User: The target is an ACT domain-containing protein from Pseudomonadaceae.

Target sequence: MLSLPTAPASRADHWHPRTAQLQACDMQFAIVAEAEADILGRLLAFFAQLQLVPHWLEVNRLGDDLLVQLRQPGLTPHRAEVIAQKMRSLVSVSSVELAHSPVP

Starting nanobody: EVQLVESGGGLVQPGGSLRLSCAASGFTFSDDNMSWVRQAPGKGLEWVATILARNGKTDYVDSVKGRFTISRDNAKKSLYLQMNSLRAEDTAVYYCAKGIFFFGGEPYRGQGTLVTVSS

Predicted structure:
Amino acid sequence: MLSLPTAPASRADHWHPRTAQLQACDMQFAIVAEAEADILGRLLAFFAQLQLVPHWLEVNRLGDDLLVQLRQPGLTPHRAEVIAQKMRSLVSVSSVELAHSPVP
Amino acid sequence: EVQLVESGGGLVQPGGSLRLSCAASGFTFSDDNMSWVRQAPGKGLEWVATILARNGKTDYVDSVKGRFTISRDNAKKSLYLQMNSLRAEDTAVYYCAKGIFFFGGEPYRGQGTLVTVSS
């Protein structure tokens, strides 16, 4: 049974009938990566390859680091974790954290 | 289960200092970026400070730069906020938060600790 924590509620309480974990929702990604010229494009390509467009995107630079937050509707928490693991495999990515909002 | 427990809040006069602490459990603390956020009475959450896990770099909201210092102790799984030169507008419930939610998110956070800055 997959369960994805949501800020600021405890992960478990989102209650979680097992079916809700399999439904598409508004997934929030928080990513820290090295501030390299192509890294933002590589991160966004994971969504483009699935024909998905992030709903909202914020990017901040902190020295040599790029801090990226985005929201992507149309993903199950499981699918989002697959994407997050692919992001984590990039040499320049140091962290990826997921949260989700309840659908309506 | 992830748990974050804040402490160290209280009543302090303007110009005073407080040190907030946050005890973390239920995750690999040393791998995660950490933040402090606060909520003033009648207002929404405001990001205060972030410390990155990879390199320890920090960033702060402009209104607290030079006065507040975020730090962490990975061995004790603890996050700290040293608050100096406190002002009435710093009055808020302060929350320890997991991650780098600078804008718009609902961070995974603890119960909070109240800081009141008042004459």
């Amino acid at each position: 049974m997959l369960s994805l924590p949501t800020a600021p509620a405890s992960r478990a309480d989102h209650w979680h009938p097992r079916t809700a974990q399999l439904q598409a929702c508004d997934m929030q990604f928080a990513i820290v990566a090295e501030a390299e010229a192509d890294i933002l494009g590589r991160l966004l390509a994971f969504f483009a390859q699935l024909q998905l467009v992030p709903h909202w995107l914020e990017v901040n630079r902190l020295g040599d680091d790029l801090l990226v937050q985005l929201r992507q509707p149309g993903l199950t928490p499981h699918r989002a974790e697959v994407i997050a693991q692919k992001m984590r495999s990039l040499v320049s990515v140091s962290s990826v954290e997921l949260a989700h909002s309840p659908v309506p | 289960e992830v748990q974050l427990v804040e402490s160290g809040g209280g009543l302090v006069q303007p110009g005073g200092s407080l040190r907030l602490s946050c005890a973390a459990s239920g995750f690999t603390f040393s791998d995660d970026n950490m933040s402090w956020v606060r909520q003033a009475p009648g207002k929404g959450l405001e990001w205060v400070a972030t410390i990155l896990a990879r390199n320890g770099k920090t960033d702060y909201v402009d209104s607290v730069k030079g006065r507040f210092t975020i730090s962490r102790d990975n061995a004790k799984k603890s996050l700290y906020l040293q608050m100096n030169s406190l002002r009435a507008e710093d009055t808020a419930v302060y929350y320890c938060a997991k991650g780098i939610f600078f804008f718009g998110g609902e961070p995974y956070r603890g119960q909070g600790t109240l800081v009141t800055v008042s004459s």

All structures and outcomes here are computed predictions, plausible but unverified by measurement.

Numbering each chain sequentially, what does the binder swap p.Ile100Leu do to affinity?

Reply: It leaves predicted affinity about the same, so the start remains the baseline. In CDR3, Ile100 rests against the target's Ala30, Val32 and Leu67. Leucine keeps only Ala30 but adds a backbone hydrogen bond to target Glu97. As the pose shifts, binder Phe102 gains target residues 28 to 30, while binder Lys57 loses its salt bridge to target Asp64. Gains and losses may cancel.

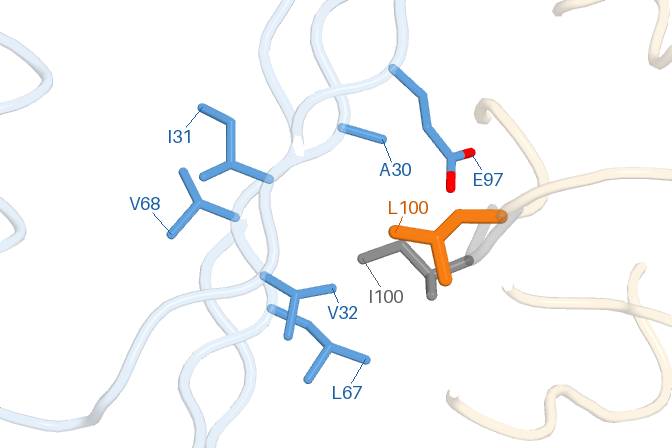
The p.Ile100Leu swap, old side chain gray and new orange, with target residues including Ala30, Val32, Leu67 and Glu97 in blue. The close-ups each come from a single predicted structure, whose polar contacts are dashed; the description keeps to bonds found in a majority of the models.

User: Does the p.Asp59Glu candidate retain, exceed or fall short of the baseline's binding?

Reply: It is predicted to fall short. Asp59 in CDR2 lies against target Leu62, and with glutamate the binder cannot be placed reliably. The charge is unchanged, so the extra length may be the difficulty.

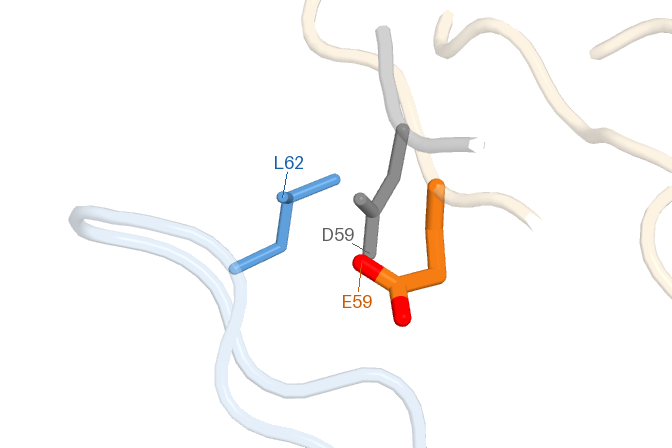
The p.Asp59Glu swap with target Leu62.

User: Is p.Pro107Ile a good or bad idea for binding?

Reply: A bad idea, as predicted binding drops. Pro107 in CDR3 has no lasting target contact, and the candidate's pose is uncertain, so contacts offer no explanation. Proline's rigidity may help shape the loop.

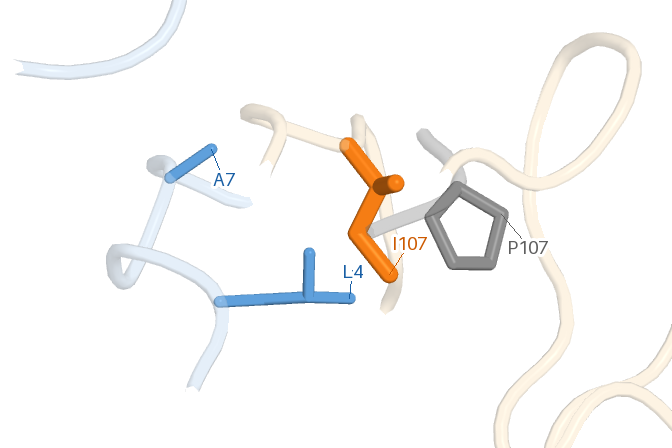
The p.Pro107Ile swap with target Leu4 and Ala7.

User: How would p.Arg54Asn with p.Pro107Lys change engagement with the target?

Reply: The pair weakens modelled engagement. Arg54 in CDR2 forms a salt bridge with target Asp65, which neutral asparagine cannot do, and the CDR3 proline is again removed. No dependable pose emerges, and neither swap can be blamed alone.

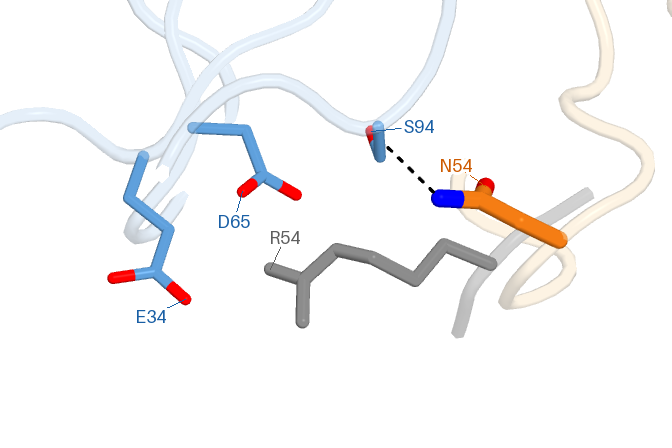
The p.Arg54Asn swap with target Glu34, Asp65 and Ser94.

User: What do p.Lys57Arg and p.Phe103Lys together do to affinity?

Reply: They raise predicted affinity, and both enter the baseline. In CDR2, Lys57 touches target Leu62 and pairs with Asp64. Arginine lies along the target's Leu62 and Gly63, hydrogen-bonds to the Leu62 backbone and pairs with Asp65, so its broad charged tip seems suited to this acidic stretch. In CDR3, Phe103 leans on target Trp56 and Glu58, which lysine only grazes. The pose also moves, bringing binder Phe102 onto target Gln28. The credit belongs to the pair.

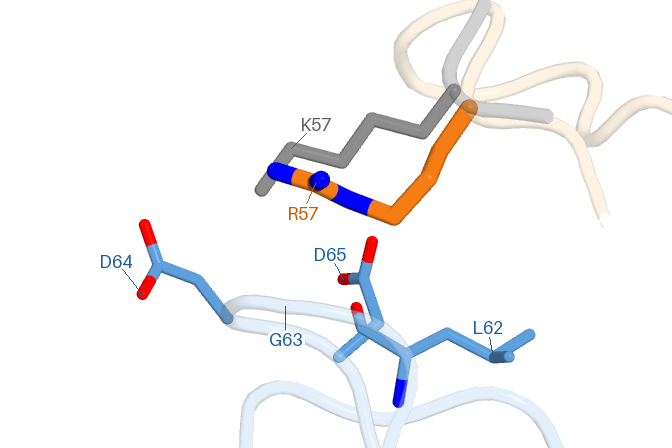
The p.Lys57Arg swap with target Leu62, Gly63, Asp64 and Asp65.

User: Determine whether p.Gly105Leu retains, exceeds or falls short of the baseline's binding.

Reply: It exceeds it in the prediction and is carried forward. Gly105 in CDR3 hardly reaches target Gln28, whereas leucine settles against Gln28, Ala99, His100 and Ser101. Binder Phe102 also gains target Glu97, Leu98 and Ala99. The added side chain probably covers surface that glycine leaves open.

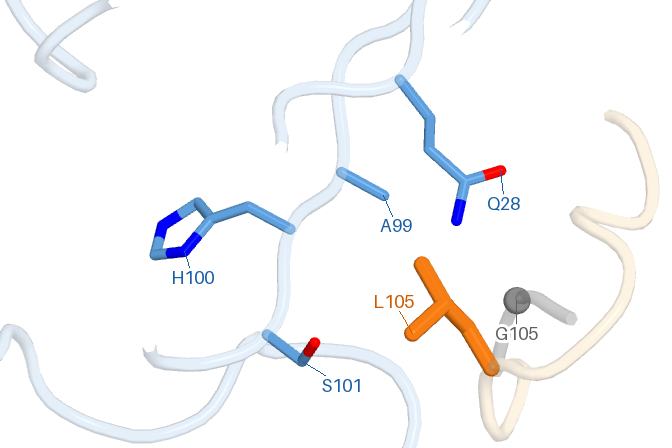
The p.Gly105Leu swap with target Gln28, Ala99, His100 and Ser101.

User: p.Arg54Lys plus p.Phe102Ile: good idea or bad?

Reply: Bad idea; computed binding drops. Binder Arg54 now bridges target Glu34 and Asp65, and lysine keeps only the Glu34 bridge, though both touch Ser94. Phe102 in CDR3 spans target residues 28 to 30 and 97 to 99, while isoleucine reaches just Gln28 and Ala30. Binder Arg57 also loses a bridge to target Asp64, and binder Ile100 leaves Ala30. Either swap could be responsible.

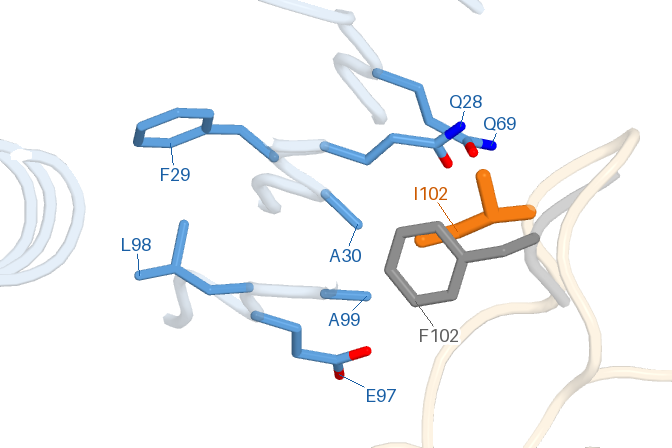
The p.Phe102Ile swap with target residues including Gln28, Ala30, Glu97 and Ala99.

User: How would p.Phe102Ile change engagement if paired with p.Lys103Arg?

Reply: That candidate greatly weakens predicted engagement. Isoleucine again holds only target Gln28 and Ala30, and binder Ile100 comes away from target Glu97. Binder Lys103 skims target Gln28 and Arg71, and arginine just as lightly skims Gln28 and Trp56. The shorter reach at 102 may contribute, but neither swap is isolated, and the contacts do not explain the size of the drop.

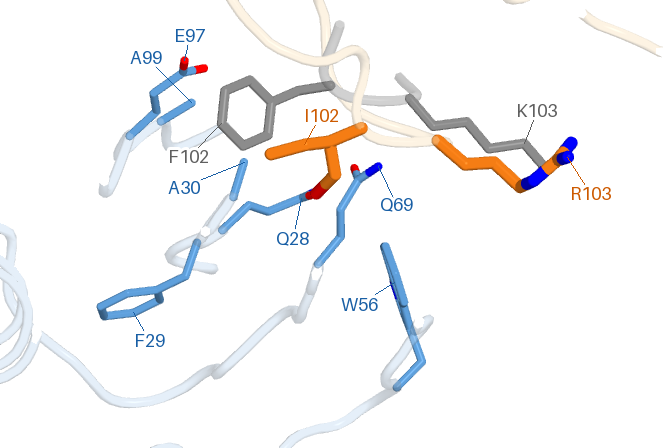
The p.Phe102Ile and p.Lys103Arg swaps with target residues including Gln28, Ala30, Trp56 and Glu97.

User: What does p.Leu52Ile do to affinity?

Reply: It reduces predicted affinity sharply. Both side chains at this CDR2 position touch target Val32, but with isoleucine, binder Arg57 loses its hydrogen bond to the target's Leu62 backbone and its contact with Gly63. Branching nearer the backbone may disturb the loop's fit, although those losses alone hardly account for so large an effect.

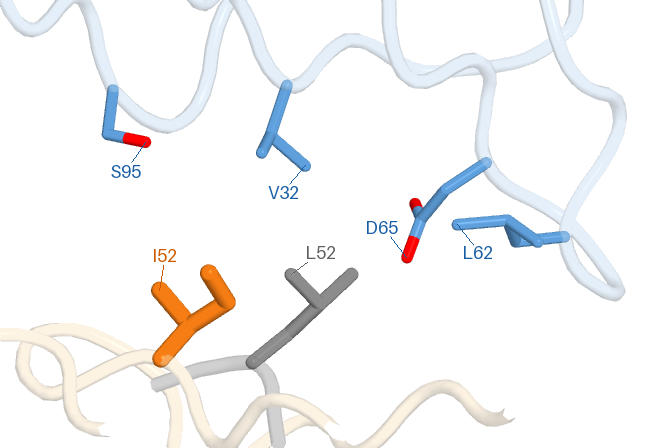
The p.Leu52Ile swap with target Val32, Leu62, Asp65 and Ser95.

User: Does p.Phe102Tyr retain, exceed or fall short of the baseline's binding?

Reply: It falls short in the model. Phenylalanine lies across the target strands carrying Ala30 and Leu98, while tyrosine, in a shifted pose, sits on target Leu67 and Gln69, with a backbone hydrogen bond to the latter. The binder's Leu52, Ile100 and Leu105 find new contacts, but its Asn33 and Ile100 lose target Glu97, and its Arg57 loses the bond to target Leu62. The added hydroxyl may be poorly accommodated at the original site.

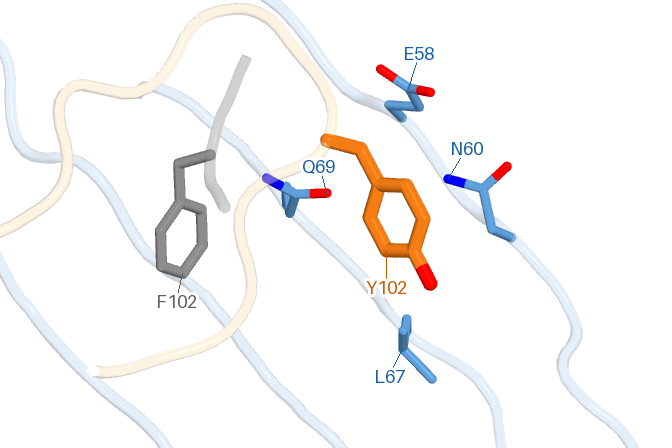
The p.Phe102Tyr swap, the old binder laid onto the new pose, with target Glu58, Asn60, Leu67 and Gln69.

User: And p.Phe102Met, good idea or bad for binding?

Reply: Good idea: predicted affinity rises, and methionine joins the baseline. It keeps the ring's contacts with target Gln28, Ala30, Glu97, Leu98 and Ala99, giving up Phe29, while binder Arg57 loses its bridge to target Asp64. The contacts alone do not explain the gain. A flexible, nonpolar chain may fit across both strands more comfortably than a rigid ring, with a reach that isoleucine lacks.

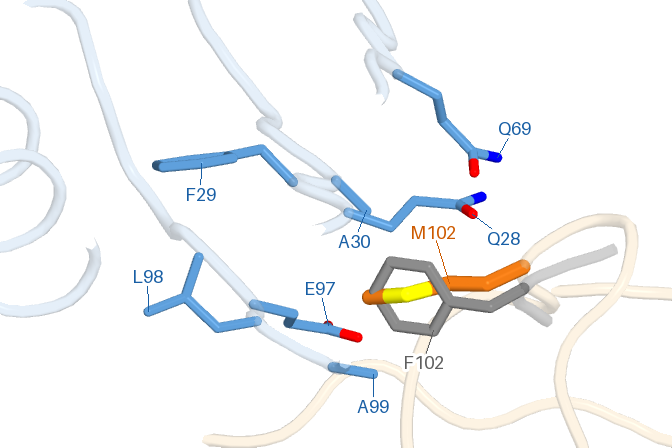
The p.Phe102Met swap with target residues including Gln28, Ala30, Glu97, Leu98 and Ala99.

User: How would p.Lys103Ala change engagement?

Reply: It weakens modelled engagement considerably. Binder Lys103 only brushes target Gln28, Glu58, Gln69 and Arg71, and alanine brushes Gln28 alone. Binder Arg57 regains target Asp64 but loses its bond to Leu62, while binder Ile100 and Met102 lose target Leu67 and Leu98, respectively. With such faint contacts of its own, lysine may act indirectly on how CDR3 sits.

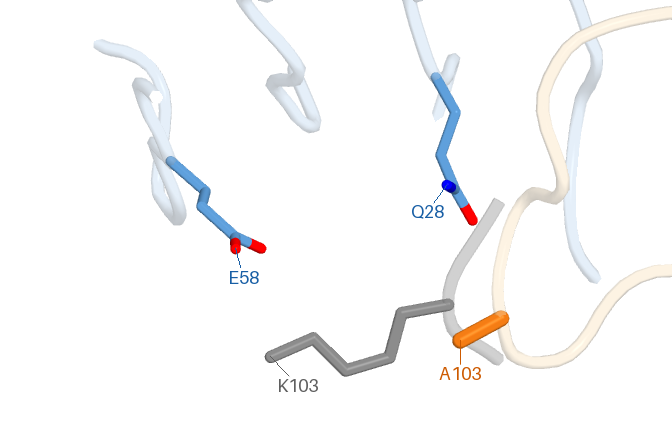
The p.Lys103Ala swap with target Gln28 and Glu58.

User: What does p.Thr58Val do to affinity?

Reply: It leaves expected affinity essentially alone, and the baseline keeps threonine. Either residue at this CDR2 position makes only glancing contact with target Leu62. They are similar in shape, and the hydroxyl appears to add little.

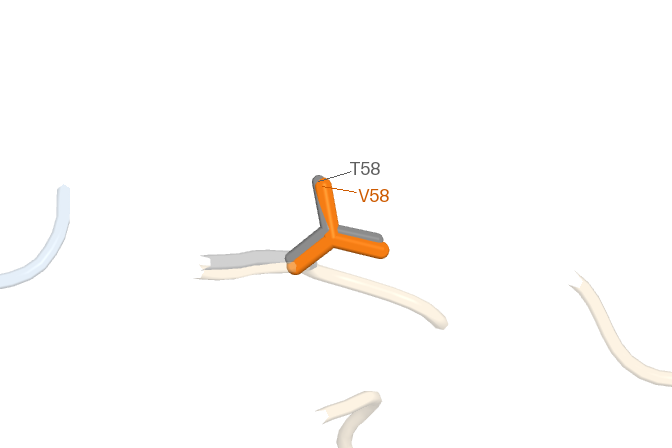
The p.Thr58Val swap, with no target residue close enough to be drawn.

User: Determine whether p.Asn55Gly with p.Arg57Lys retains, exceeds or falls short of the baseline's binding.

Reply: Its computed binding falls short. In CDR2, glycine gives up Asn55's hydrogen bond to target Asp65. Lysine preserves the salt bridge to Asp65 but lacks arginine's hold on target Leu62 and Gly63, and binder Leu52 trades Asp65 for Leu62. Both swaps thin the contacts around this target loop, so either may contribute.

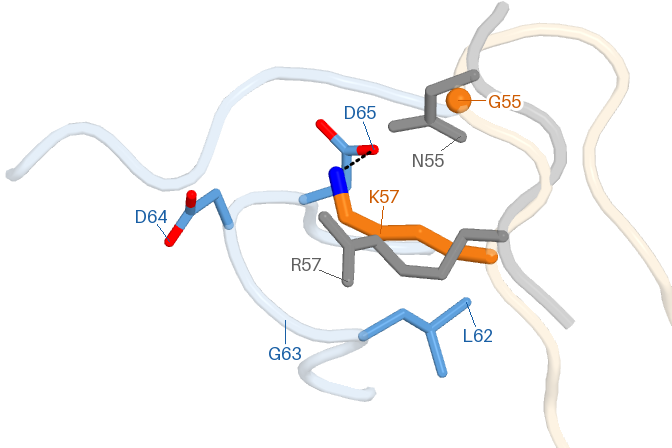
The p.Arg57Lys and p.Asn55Gly swaps with target Leu62, Gly63, Asp64 and Asp65.

User: p.Ala53Ser with p.Leu105Gly: good or bad for binding?

Reply: Bad; predicted binding declines. Neither alanine nor serine at CDR2 position 53 steadily meets the target. Binder Leu105 covers target Gln28, Ala99 and Ser101, whereas glycine scarcely reaches Gln28, and binder Phe101 loses a backbone hydrogen bond to target Gln69. The earlier gain from leucine alone points to its removal as the likely cause, though serine is not tested separately.

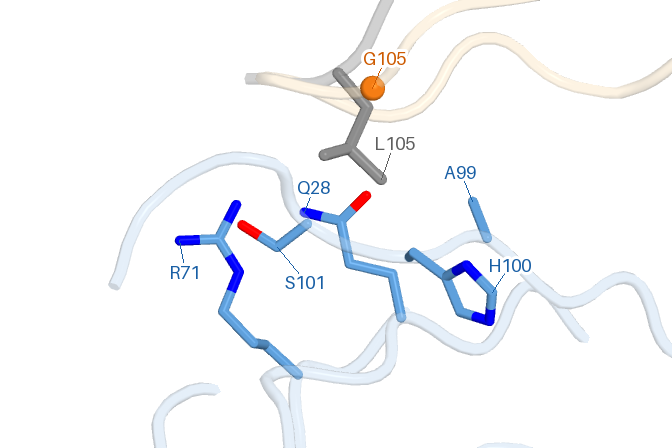
The p.Leu105Gly swap with target residues including Gln28, Ala99 and Ser101.

User: How would p.Arg54His change engagement?

Reply: It strengthens predicted engagement, and this candidate becomes the baseline. Histidine replaces arginine's salt bridge to target Asp65 with a hydrogen bond and stays against Ser94. Binder Arg57 loses target Gly63 and its bond to Leu62, and binder Ile100 loses target Leu67, so the contacts do not readily explain the improvement. A compact ring may suit this spot better than a long charged chain.

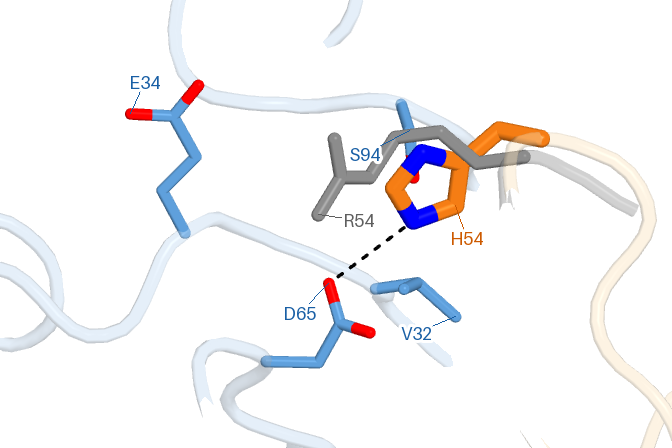
The p.Arg54His swap with target Val32, Glu34, Asp65 and Ser94.

User: What does p.Asp59Tyr do to affinity?

Reply: It reduces predicted affinity. Binder Asp59 touches only target Leu62, while tyrosine also reaches Val32 and Asp65 and hydrogen-bonds to the latter. Binder Lys103 gains a backbone bond to target Gln69 too. However, the binder's His54 and Asn55 lose their hydrogen bonds to Asp65, and its Leu52 loses contact with that residue. The bulky ring appears to displace more useful interactions than it supplies.

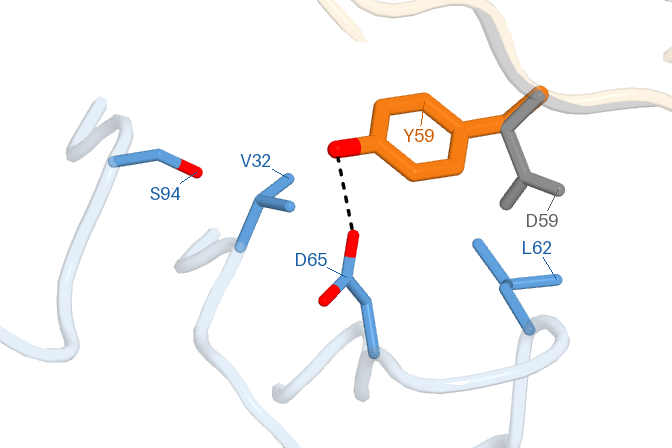
The p.Asp59Tyr swap, the old binder laid onto the new pose, with target Val32, Leu62, Asp65 and Ser94.

User: Does p.Asn33Arg with p.Thr58Trp retain, exceed or fall short of the baseline's binding?

Reply: It is predicted to fall far short. Asn33 in CDR1 hydrogen-bonds to target Ser95 and Glu97, while binder Thr58 only grazes target Leu62. With both enlarged, no trustworthy pose emerges. Crowding or lost hydrogen bonds are plausible causes, but the swaps cannot be separated.

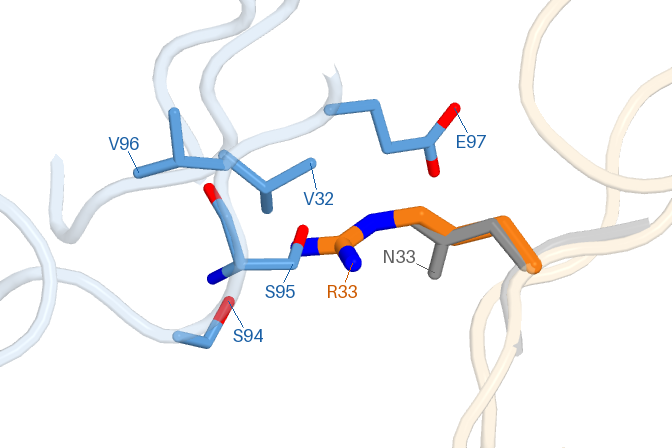
The p.Asn33Arg swap, the candidate laid onto the earlier design's pose, with target residues including Ser95 and Glu97.

User: Which candidate is best overall?

Reply: The one combining p.Arg54His, p.Lys57Arg, p.Phe102Met, p.Phe103Lys and p.Gly105Leu. Its predicted binding is far better than the start's, and its interface is modelled with confidence.

Its sequence: EVQLVESGGGLVQPGGSLRLSCAASGFTFSDDNMSWVRQAPGKGLEWVATILAHNGRTDYVDSVKGRFTISRDNAKKSLYLQMNSLRAEDTAVYYCAKGIFMKGLEPYRGQGTLVTVSS

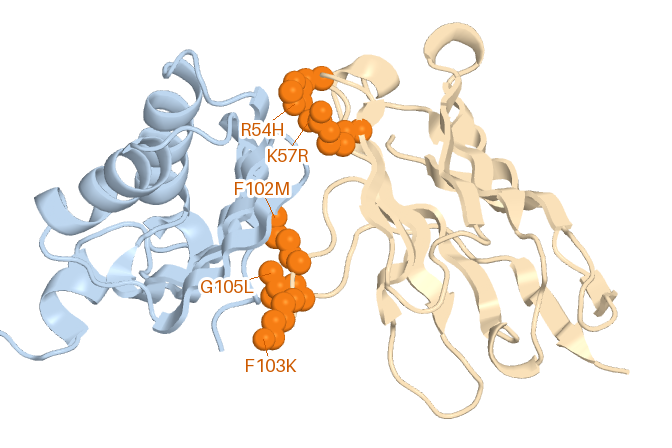
The whole final complex, target pale blue and binder pale orange, with side chains that differ from the start as orange spheres.

User: What does this target want from a binder?

Reply: In CDR3, the predictions favor nonpolar side chains spread over the target's strands: Ile100 on Ala30 and Glu97, Met102 reaching from Gln28 and Ala30 to residues 97 to 99, and Leu105 on Gln28, Ala99 and Ser101. Binder positions 100, 101 and 103 add backbone hydrogen bonds to target Glu97, Gln69 and Gln28, respectively, and lysine is strongly preferred to alanine at 103.

In CDR2, they favor surrounding target Asp65 with hydrogen bonds from His54 and Asn55 and a salt bridge from Arg57. Binder Leu52 rests on target Val32, and a short Asp59 on target Leu62. In CDR1, Asn33 supplies a small polar partner for target Ser95 and Glu97.

The predictions disfavor isoleucine at binder position 52, glutamate or tyrosine at 59, tyrosine at 102, glycine at 105 and replacing Pro107. Isoleucine at 102 and bulky residues at 33 and 58 also look unfavorable, though that evidence comes only from paired swaps.